Researcher: What surface of the target does the binder cover?

Modeller: The target is a DRBM domain-containing protein from Agaricomycetidae. The binder, a nanobody, covers a largely hydrophobic patch formed by a helix, a strand and nearby loops. All structures and binding changes here are computed predictions, unconfirmed by measurement.

Researcher: Here are the sequences, numbered sequentially rather than by an antibody scheme.

Target: MAVLQRKNRSDALSWNESTGGPGHAPIWTCKCKIEGEVKGVGTAAHKQDARNIAAEEALKALIDSGWS

Starting nanobody: QVKLQESGGGLVQPGGSLRLSCASSVPLSSILVSGWYRQAPGKQRELVAGILIVGVAQYADSVKGRFTISRDDAKNTVFLQMNSLTTEDTAVYYCNALLKGDPLNGGYWGQGTQVTVSS

Folding the sequences together gives this model.
């Protein structure tokens, strides 16, 4: 019987981040990706705020998809 | 074999506080979403609070401002701090965890811990 290697699971949650707007007042857009699929998007003046918005939306989507 | 063990339930008076613990047999870094659900007699199980691996949390409207979900990776434990309890919080509380790489199967559940709010 062949021995299967365990897949790497360290990157189940990842980010796609970008900026727009004037250079002195950038607007962050963060996309929260779960298993490679975008599950939440946030925009804010500060990167961490945009990440938090995206992550909250992703969490809501995962809960609403009906795991239980 | 993922095992979740709830503790911290019990009898408490209205207005009181309890802290529930969910000890995990796997590192919390393997858990994408953790949650607390509750079920009162004759009612469907409902979400109380959920927390994503990066620490972002969501709460049922009925518990916002009173309950706080948190993770302690060093203790492999997810907590639910419950303040300002009312009789409507009486239920069996269940811990749930959804692992990285397998989010589609409803995750893993603990056995439950009884919380009873009564004068």
């Amino acid at each position: 019987m062949a021995v299967l290697q365990r897949k790497n699971r360290s990157d189940a949650l990842s980010w796609n981040e970008s900026t727009g707007g004037p250079g002195h007042a950038p607007i962050w857009t963060c996309k929260c990706k779960i298993e490679g699929e975008v599950k939440g998007v946030g925009t804010a003046a500060h990167k961490q705020d945009a990440r938090n918005i995206a992550a909250e939306e992703a969490l809501k989507a995962l809960i609403d998809s009906g795991w239980s | 074999q993922v095992k979740l063990q709830e503790s911290g339930g019990g009898l408490v008076q209205p207005g009181g506080s309890l802290r529930l613990s969910c000890a995990s047999s796997v590192p919390l870094s393997s858990i994408l979403v953790s949650g607390w659900y509750r079920q009162a007699p004759g009612k469907q199980r409902e979400l109380v609070a959920g927390i994503l691996i990066v620490g972002v949390a969501q709460y049922a409207d009925s518990v916002k401002g009173r309950f706080t979900i948190s993770r302690d990776d060093a203790k492999n434990t997810v907590f639910l701090q419950m303040n300002s309890l009312t009789t409507e919080d009486t239920a069996v509380y269940y811990c749930n965890a959804l692992l990285k790489g397998d989010p589609l199967n409803g995750g893993y559940w603990g056995q439950g811990t009884q919380v009873t709010v009564s004068s």

Each candidate is compared with the reference, the best design so far, and every substitution is in the binder. What about glutamate in place of Leu32 in CDR1, with tyrosine in place of Leu98, glycine in place of Pro103 and isoleucine in place of Gly106 in CDR3?

Modeller: Predicted binding is far weaker, with no reliable pose. In the reference, Leu32 rests on target Ile34 and Leu98 on target Trp67. A charge could disrupt that nonpolar packing, but no single substitution can be blamed.

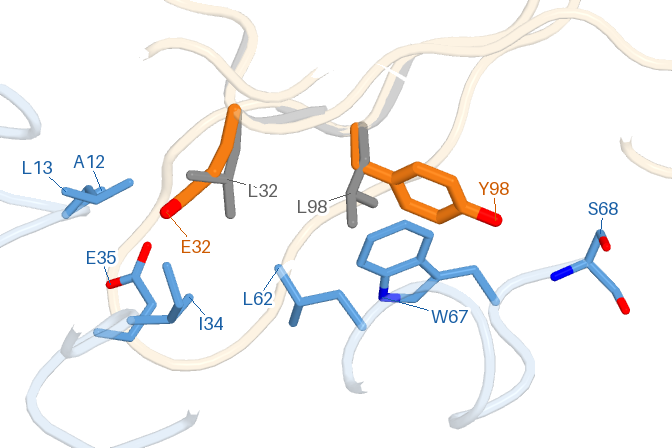
Glutamate at 32 and tyrosine at 98 overlaid near target Ile34 and Trp67, with old side chains gray, new ones orange and target residues blue. Each close-up shows one of several predicted models, with close polar atoms joined by dashes; a bond that most other predictions lack is treated as absent in the text.

Researcher: And aspartate in place of Ser30, in CDR1?

Modeller: The modelled interface improves, and this becomes the reference. Neither residue touches the target consistently, so contacts do not explain the gain. Longer-range attraction to target Arg9 is one possibility.

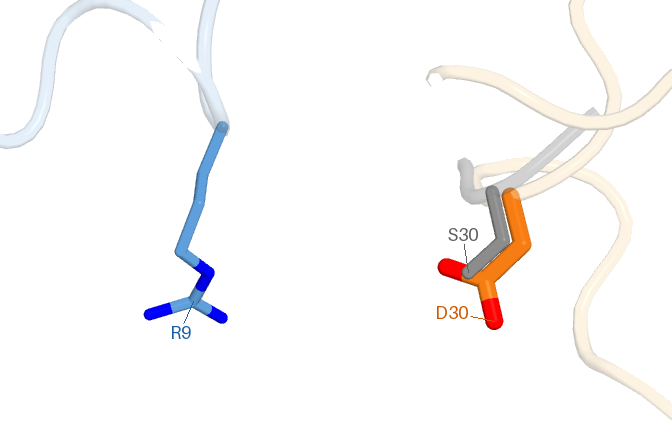
Aspartate in place of Ser30, with target Arg9.

Researcher: Glycine in place of Asn105, in CDR3?

Modeller: That is predicted to be harmful. Asn105 grazes target Gly66, Trp67 and Ser68, while glycine makes no lasting contact. Binder Leu104 also leaves target Leu62, and binder Trp109 leaves target Ser68, suggesting that the loop sits differently in this setting.

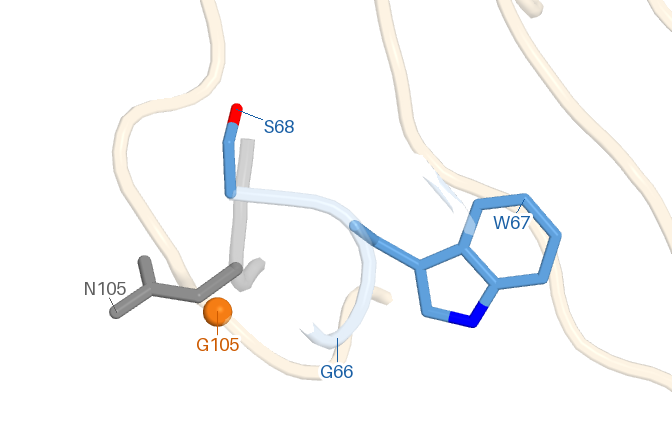
Glycine in place of Asn105, with target Gly66, Trp67 and Ser68.

Researcher: Take glutamine in place of Ser34 in CDR1, plus leucine in place of Gly50, methionine in place of Leu52 and glutamine in place of Ile53 in CDR2.

Modeller: The modelled interaction gets much weaker, and no dependable pose emerges. Leu52 normally nestles against target Leu13, Ala55 and Leu59, with Ile53 also on Leu13. Added bulk and polarity may both disturb this cluster.

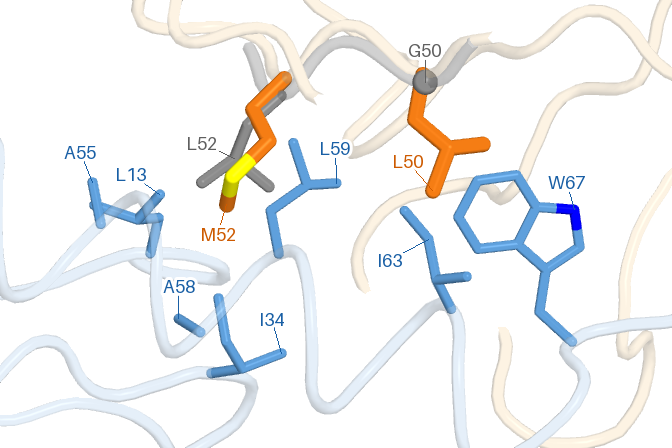
Methionine at 52 and leucine at 50 overlaid near target Leu13, Ala55 and Leu59.

Researcher: What of valine in place of Leu32, isoleucine in place of Val33, asparagine in place of Gly50 and aspartate in place of Gln58?

Modeller: Together they are predicted to weaken binding greatly, leaving the placement uncertain. Leu32 covers target Leu13 and Ile34, Val33 meets target Leu62 and Trp67, and CDR2's Gln58 lies along target Leu59, Lys60 and Ile63. Reshaping so much packing at once may spoil the fit.

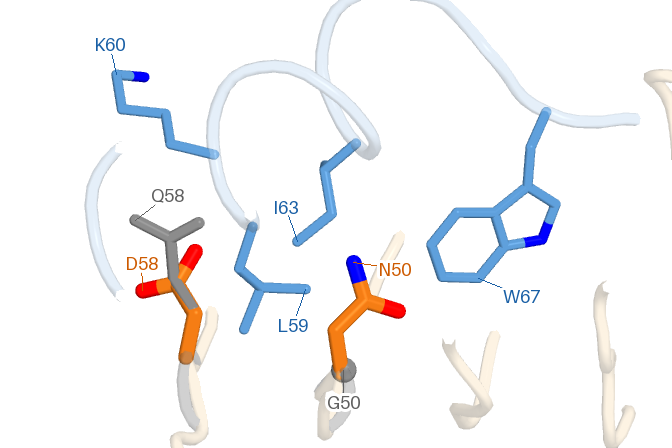
Aspartate at 58 and asparagine at 50 overlaid near target Leu59, Lys60 and Ile63.

Researcher: Valine in place of Leu52, alone?

Modeller: Predicted binding is far weaker, without a credible pose. Valine is hydrophobic too, but shorter and branched next to the backbone. It probably cannot span target Leu13, Ala55 and Leu59 as leucine does.

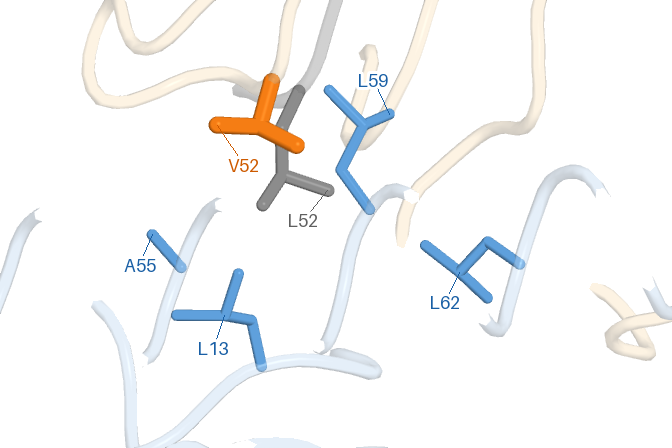
Valine in place of Leu52, with target Leu13, Ala55, Leu59 and Leu62.

Researcher: How about isoleucine in place of Leu32, serine in place of Gly50, valine in place of Gly101 and isoleucine in place of Gly107?

Modeller: The modelled interface deteriorates sharply, and the binder finds no convincing position. The backbone of Gly101, in CDR3, hydrogen-bonds to target Glu35 in the reference. A branched side chain might hinder that approach, though the other substitutions could matter as much.

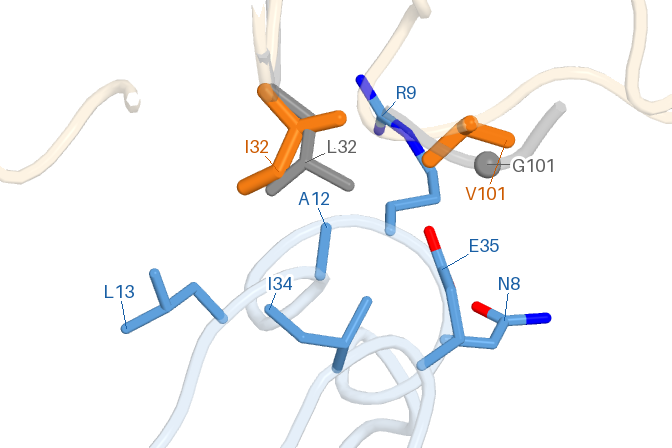
Isoleucine at 32 and valine at 101 overlaid near target Leu13, Ile34 and Glu35.

Researcher: Glutamate in place of Leu104, in CDR3?

Modeller: It is predicted to weaken binding. Leucine leans on target Leu62, a poor partner for a carboxylate, and glutamate holds no stable contact. Binder Gln58 also loses target Ile63. Binder Lys100 gains packing and a hydrogen bond with target Arg9, the latter to its backbone, apparently without compensating.

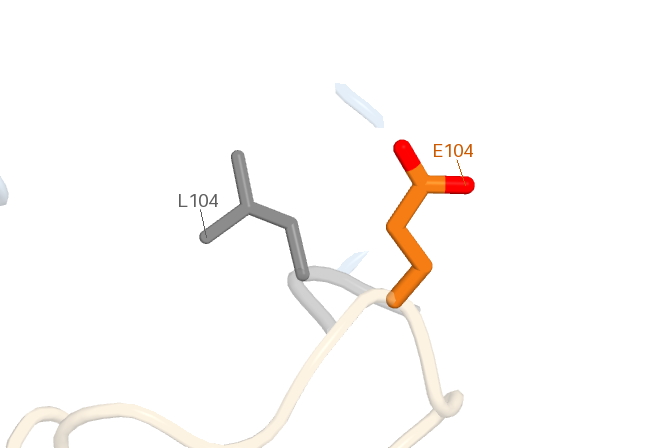
Glutamate in place of Leu104, with no target residue near enough to draw.

Researcher: Consider proline in place of Gly35, serine in place of Val56, valine in place of Gly101 and leucine in place of Asn105.

Modeller: This set is predicted to be very harmful, and yields no trustworthy pose. Val56, in CDR2, sits against target Ala55 and Glu56, where serine offers less nonpolar surface. Proline could also distort the backbone near target Trp67, but the causes cannot be separated.

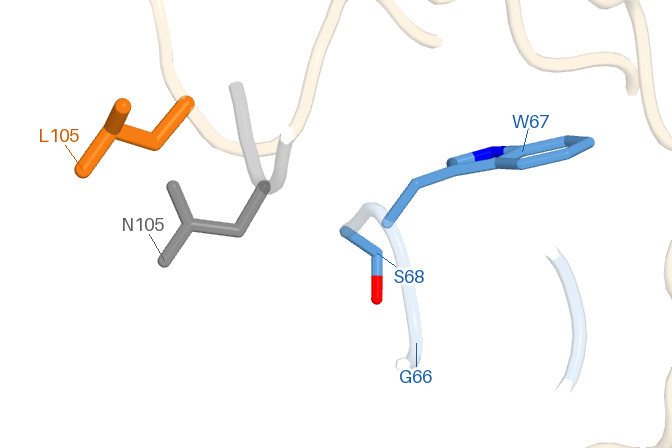
Leucine in place of Asn105, overlaid near target Gly66, Trp67 and Ser68.

Researcher: And alanine in place of Gly50, glutamate in place of Ala57, arginine in place of Leu104 and aspartate in place of Asn105?

Modeller: Predicted binding is about the same, so the reference stays. Ala50 reaches target Ile63, and binder Val33 and Val56 pick up target Leu59. Meanwhile Arg104 gives up target Leu62, and binder Ile53 loses target Leu13. Gains and losses plausibly cancel.

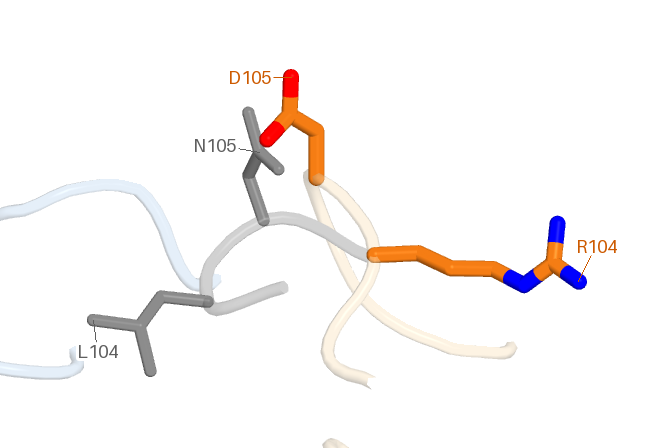
Arginine at 104 and aspartate at 105, with no target residue near enough to draw.

Researcher: Leucine in place of Ile51, in CDR2?

Modeller: That is predicted to be harmless, with no gain. Either side chain only brushes target Leu59. The pose shifts, however: binder Val33 trades target Trp67 for Leu59, while binder Ile53 and Trp109 lose target Leu13 and Ser68 respectively.

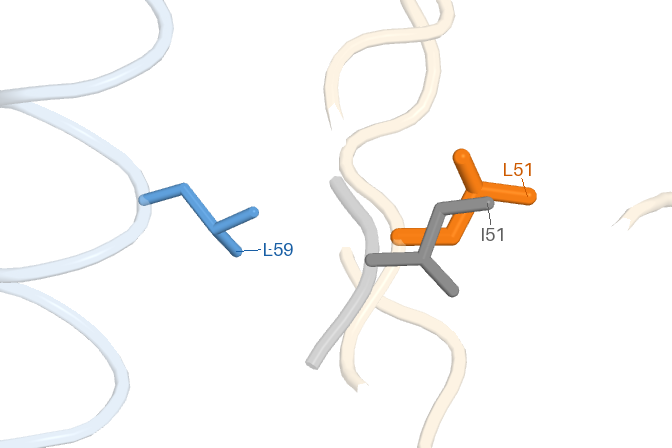
Leucine in place of Ile51, with target Leu59.

Researcher: What about isoleucine in place of Leu32, phenylalanine in place of Ile53, isoleucine in place of Gly101 and glutamate in place of Leu104?

Modeller: The modelled interaction gets far weaker, with no settled pose. These positions normally meet target Leu13, Ile34, Glu35 and Leu62. Glu104 is unfavorable alone, and the larger drop suggests the other substitutions add to the damage.

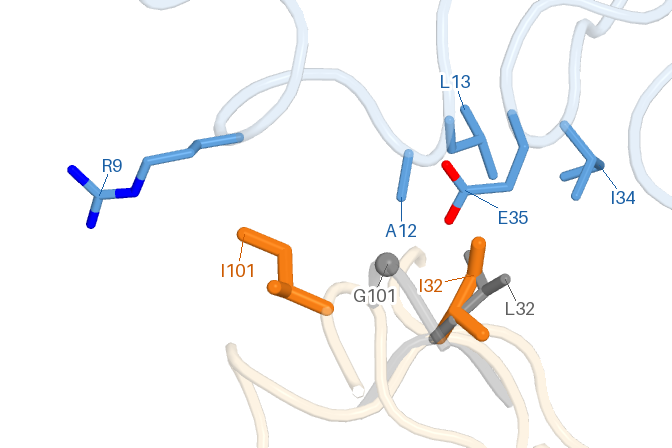
Isoleucines at 32 and 101 overlaid near target Leu13, Ile34 and Glu35.

Researcher: Isoleucine in place of Leu52?

Modeller: Predicted binding is weaker. Isoleucine keeps target Leu13 and Leu59 but misses Ala55. Packing on target Leu62, Ile63 and Ser68 is lost elsewhere, despite gains that include a hydrogen bond from binder Gln58 to the backbone of target Glu56. Since the two residues are isomers, shape seems to matter here.

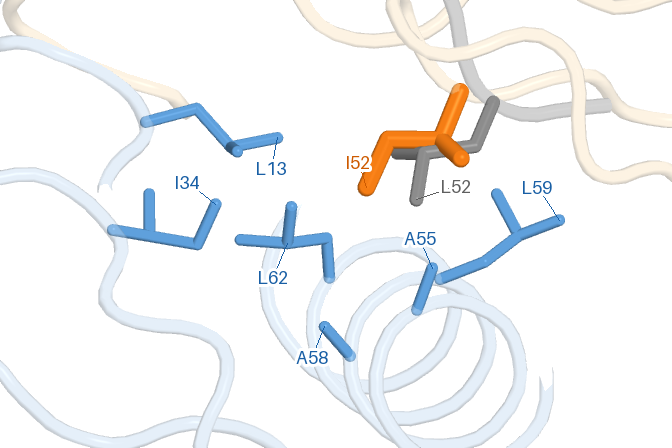
Isoleucine in place of Leu52, with target Leu13, Ala55 and Leu59.

Researcher: Take arginine in place of Gln58, alanine in place of Lys100, isoleucine in place of Leu104 and glycine in place of Asn105.

Modeller: The combination is predicted to be helpful and becomes the reference. Arg58 still lies along target Leu59, Lys60 and Ile63, and Ile104 retains target Leu62. Ala100 only skims target Ala12, where lysine packed. Gly105 now forms a backbone-to-backbone hydrogen bond with target Trp67. Glycine alone is unfavorable there, so its effect appears to depend on context, and no one substitution earns the credit.

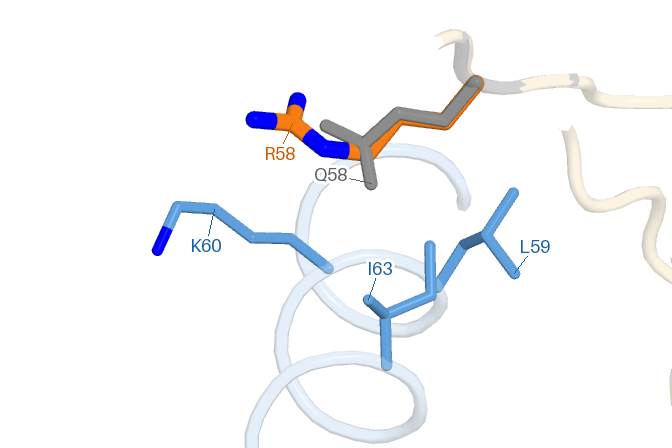
Arginine in place of Gln58, with target Leu59, Lys60 and Ile63.

Researcher: How about aspartate in place of Gly35, tyrosine in place of Leu52, alanine in place of Val54 and leucine in place of Ile104?

Modeller: The modelled interface deteriorates severely, and no reliable pose remains. Tyrosine may be too large for the space Leu52 fills, and alanine too short to replace Val54 on target Leu13. Neither idea is tested separately.

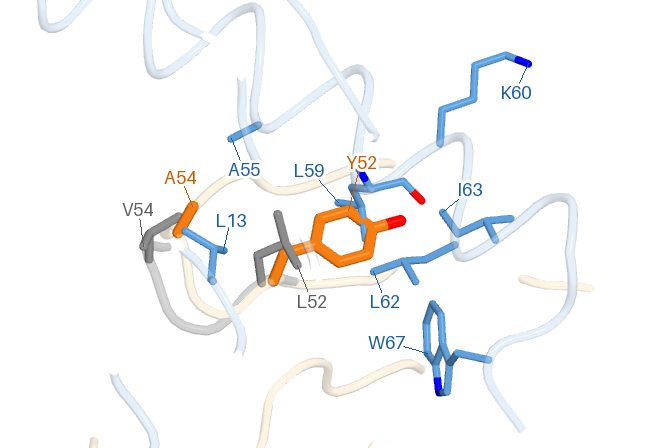
Tyrosine at 52 and alanine at 54 overlaid near target Leu13, Ala55 and Leu59.

Researcher: Arginine in place of Ser29, tyrosine in place of Ser34, asparagine in place of Gly35 and tryptophan in place of Asp102?

Modeller: Predicted binding is much weaker, and the placement is unresolved. The original residues only graze the target: Ser29 at Arg9, Ser34 and Gly35 at Trp67, and Asp102 at Glu35. Every replacement is larger, so crowding is plausible.

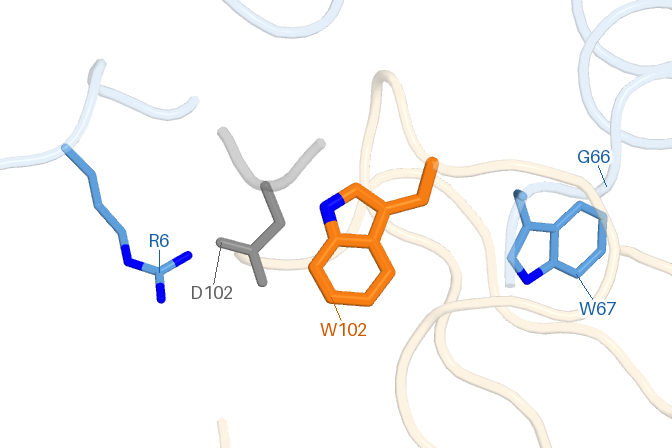
Tryptophan in place of Asp102, overlaid near target Arg6, Gly66 and Trp67.

Researcher: Glutamate in place of Asp102, in CDR3?

Modeller: The modelled interaction is essentially unchanged. The charge is conserved, and both residues merely skirt target Glu35. Binder Gly107 gains a backbone hydrogen bond with target Trp67, but the reference stands.

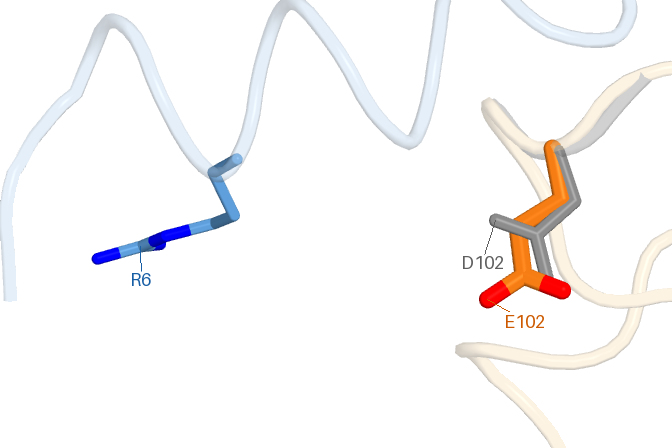
Glutamate in place of Asp102, with target Arg6.

Researcher: Valine in place of Ala100, in the same loop?

Modeller: It is predicted to be harmful. Valine packs against target Arg9 and Ala12, whereas alanine just brushes target Ala12 and Glu35. The contacts do not explain the decline, though branching might constrain the loop.

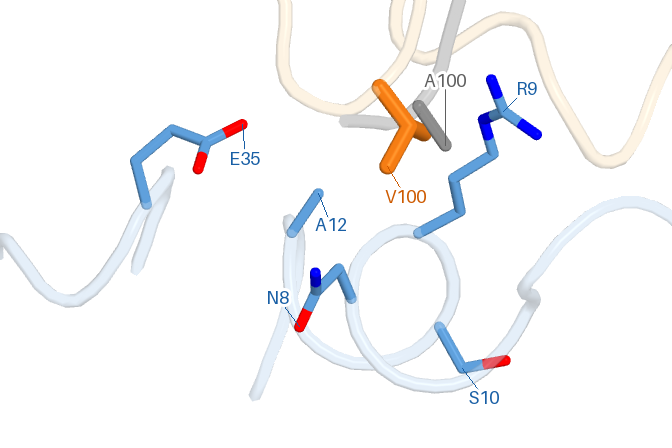
Valine in place of Ala100, with target Arg9, Ala12 and Glu35.

Researcher: And alanine in place of Ser34, in CDR1?

Modeller: Predicted binding holds level, so it is not kept. Both small residues touch target Trp67 lightly, suggesting that the hydroxyl is dispensable. Binder Gly107 again gains a backbone hydrogen bond to that tryptophan.

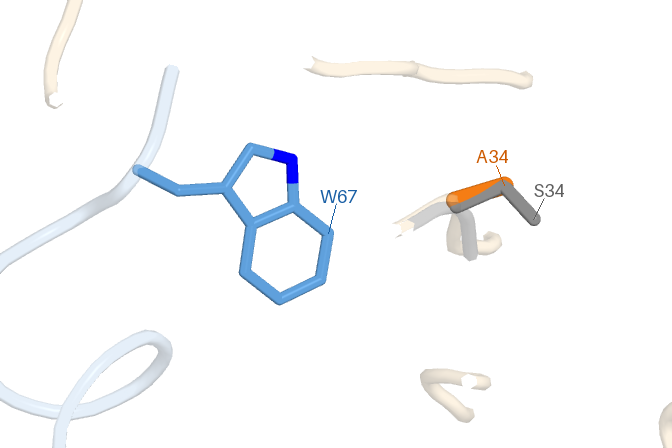
Alanine in place of Ser34, with target Trp67.

Researcher: Which design is best overall?

Modeller: The one carrying Asp30, Arg58, Ala100, Ile104 and Gly105. Its predicted binding is far stronger than the starting nanobody's, although confidence in the interface is moderate.

Final sequence: QVKLQESGGGLVQPGGSLRLSCASSVPLSDILVSGWYRQAPGKQRELVAGILIVGVARYADSVKGRFTISRDDAKNTVFLQMNSLTTEDTAVYYCNALLAGDPIGGGYWGQGTQVTVSS

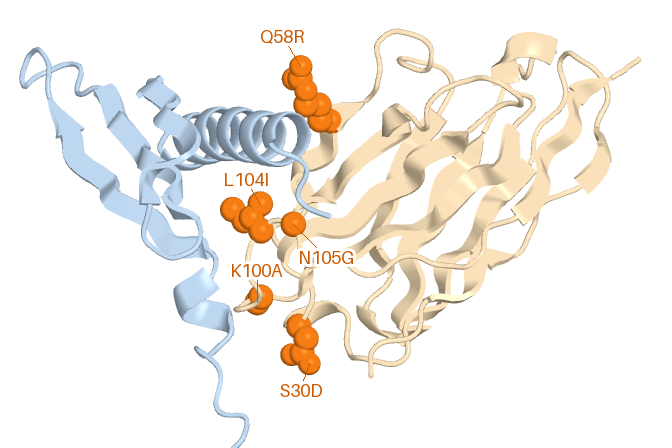
The final complex, with the target pale blue, the binder pale orange and side chains that differ from the start as orange spheres.

Researcher: So what does this target want from a binder?

Modeller: The predictions favor closely fitted hydrophobic side chains. Binder Leu52 is the clearest case, bridging target Leu13, Ala55 and Leu59. Binder Leu32, Ile53 and Val54 also cover target Leu13, Val56 meets target Ala55, and the long side chain at 58 lies along the helix. Leucine or isoleucine at 104 suits target Leu62.

Target Trp67 is surrounded by binder Val33, Tyr37 and Leu98, with hydrogen bonds from binder Asn96 and the backbones of Gly105 and Gly106. The backbone of binder Gly101 holds target Glu35. Aspartate at binder position 30 is favored without direct contact.

The predictions argue against valine or isoleucine at 52, valine in place of Ala100, and glutamate at 104 or glycine at 105 on their own. Replacing Leu32 or Gly101, or enlarging binder residues 34 and 35, also looks risky, though that evidence comes only from combined substitutions.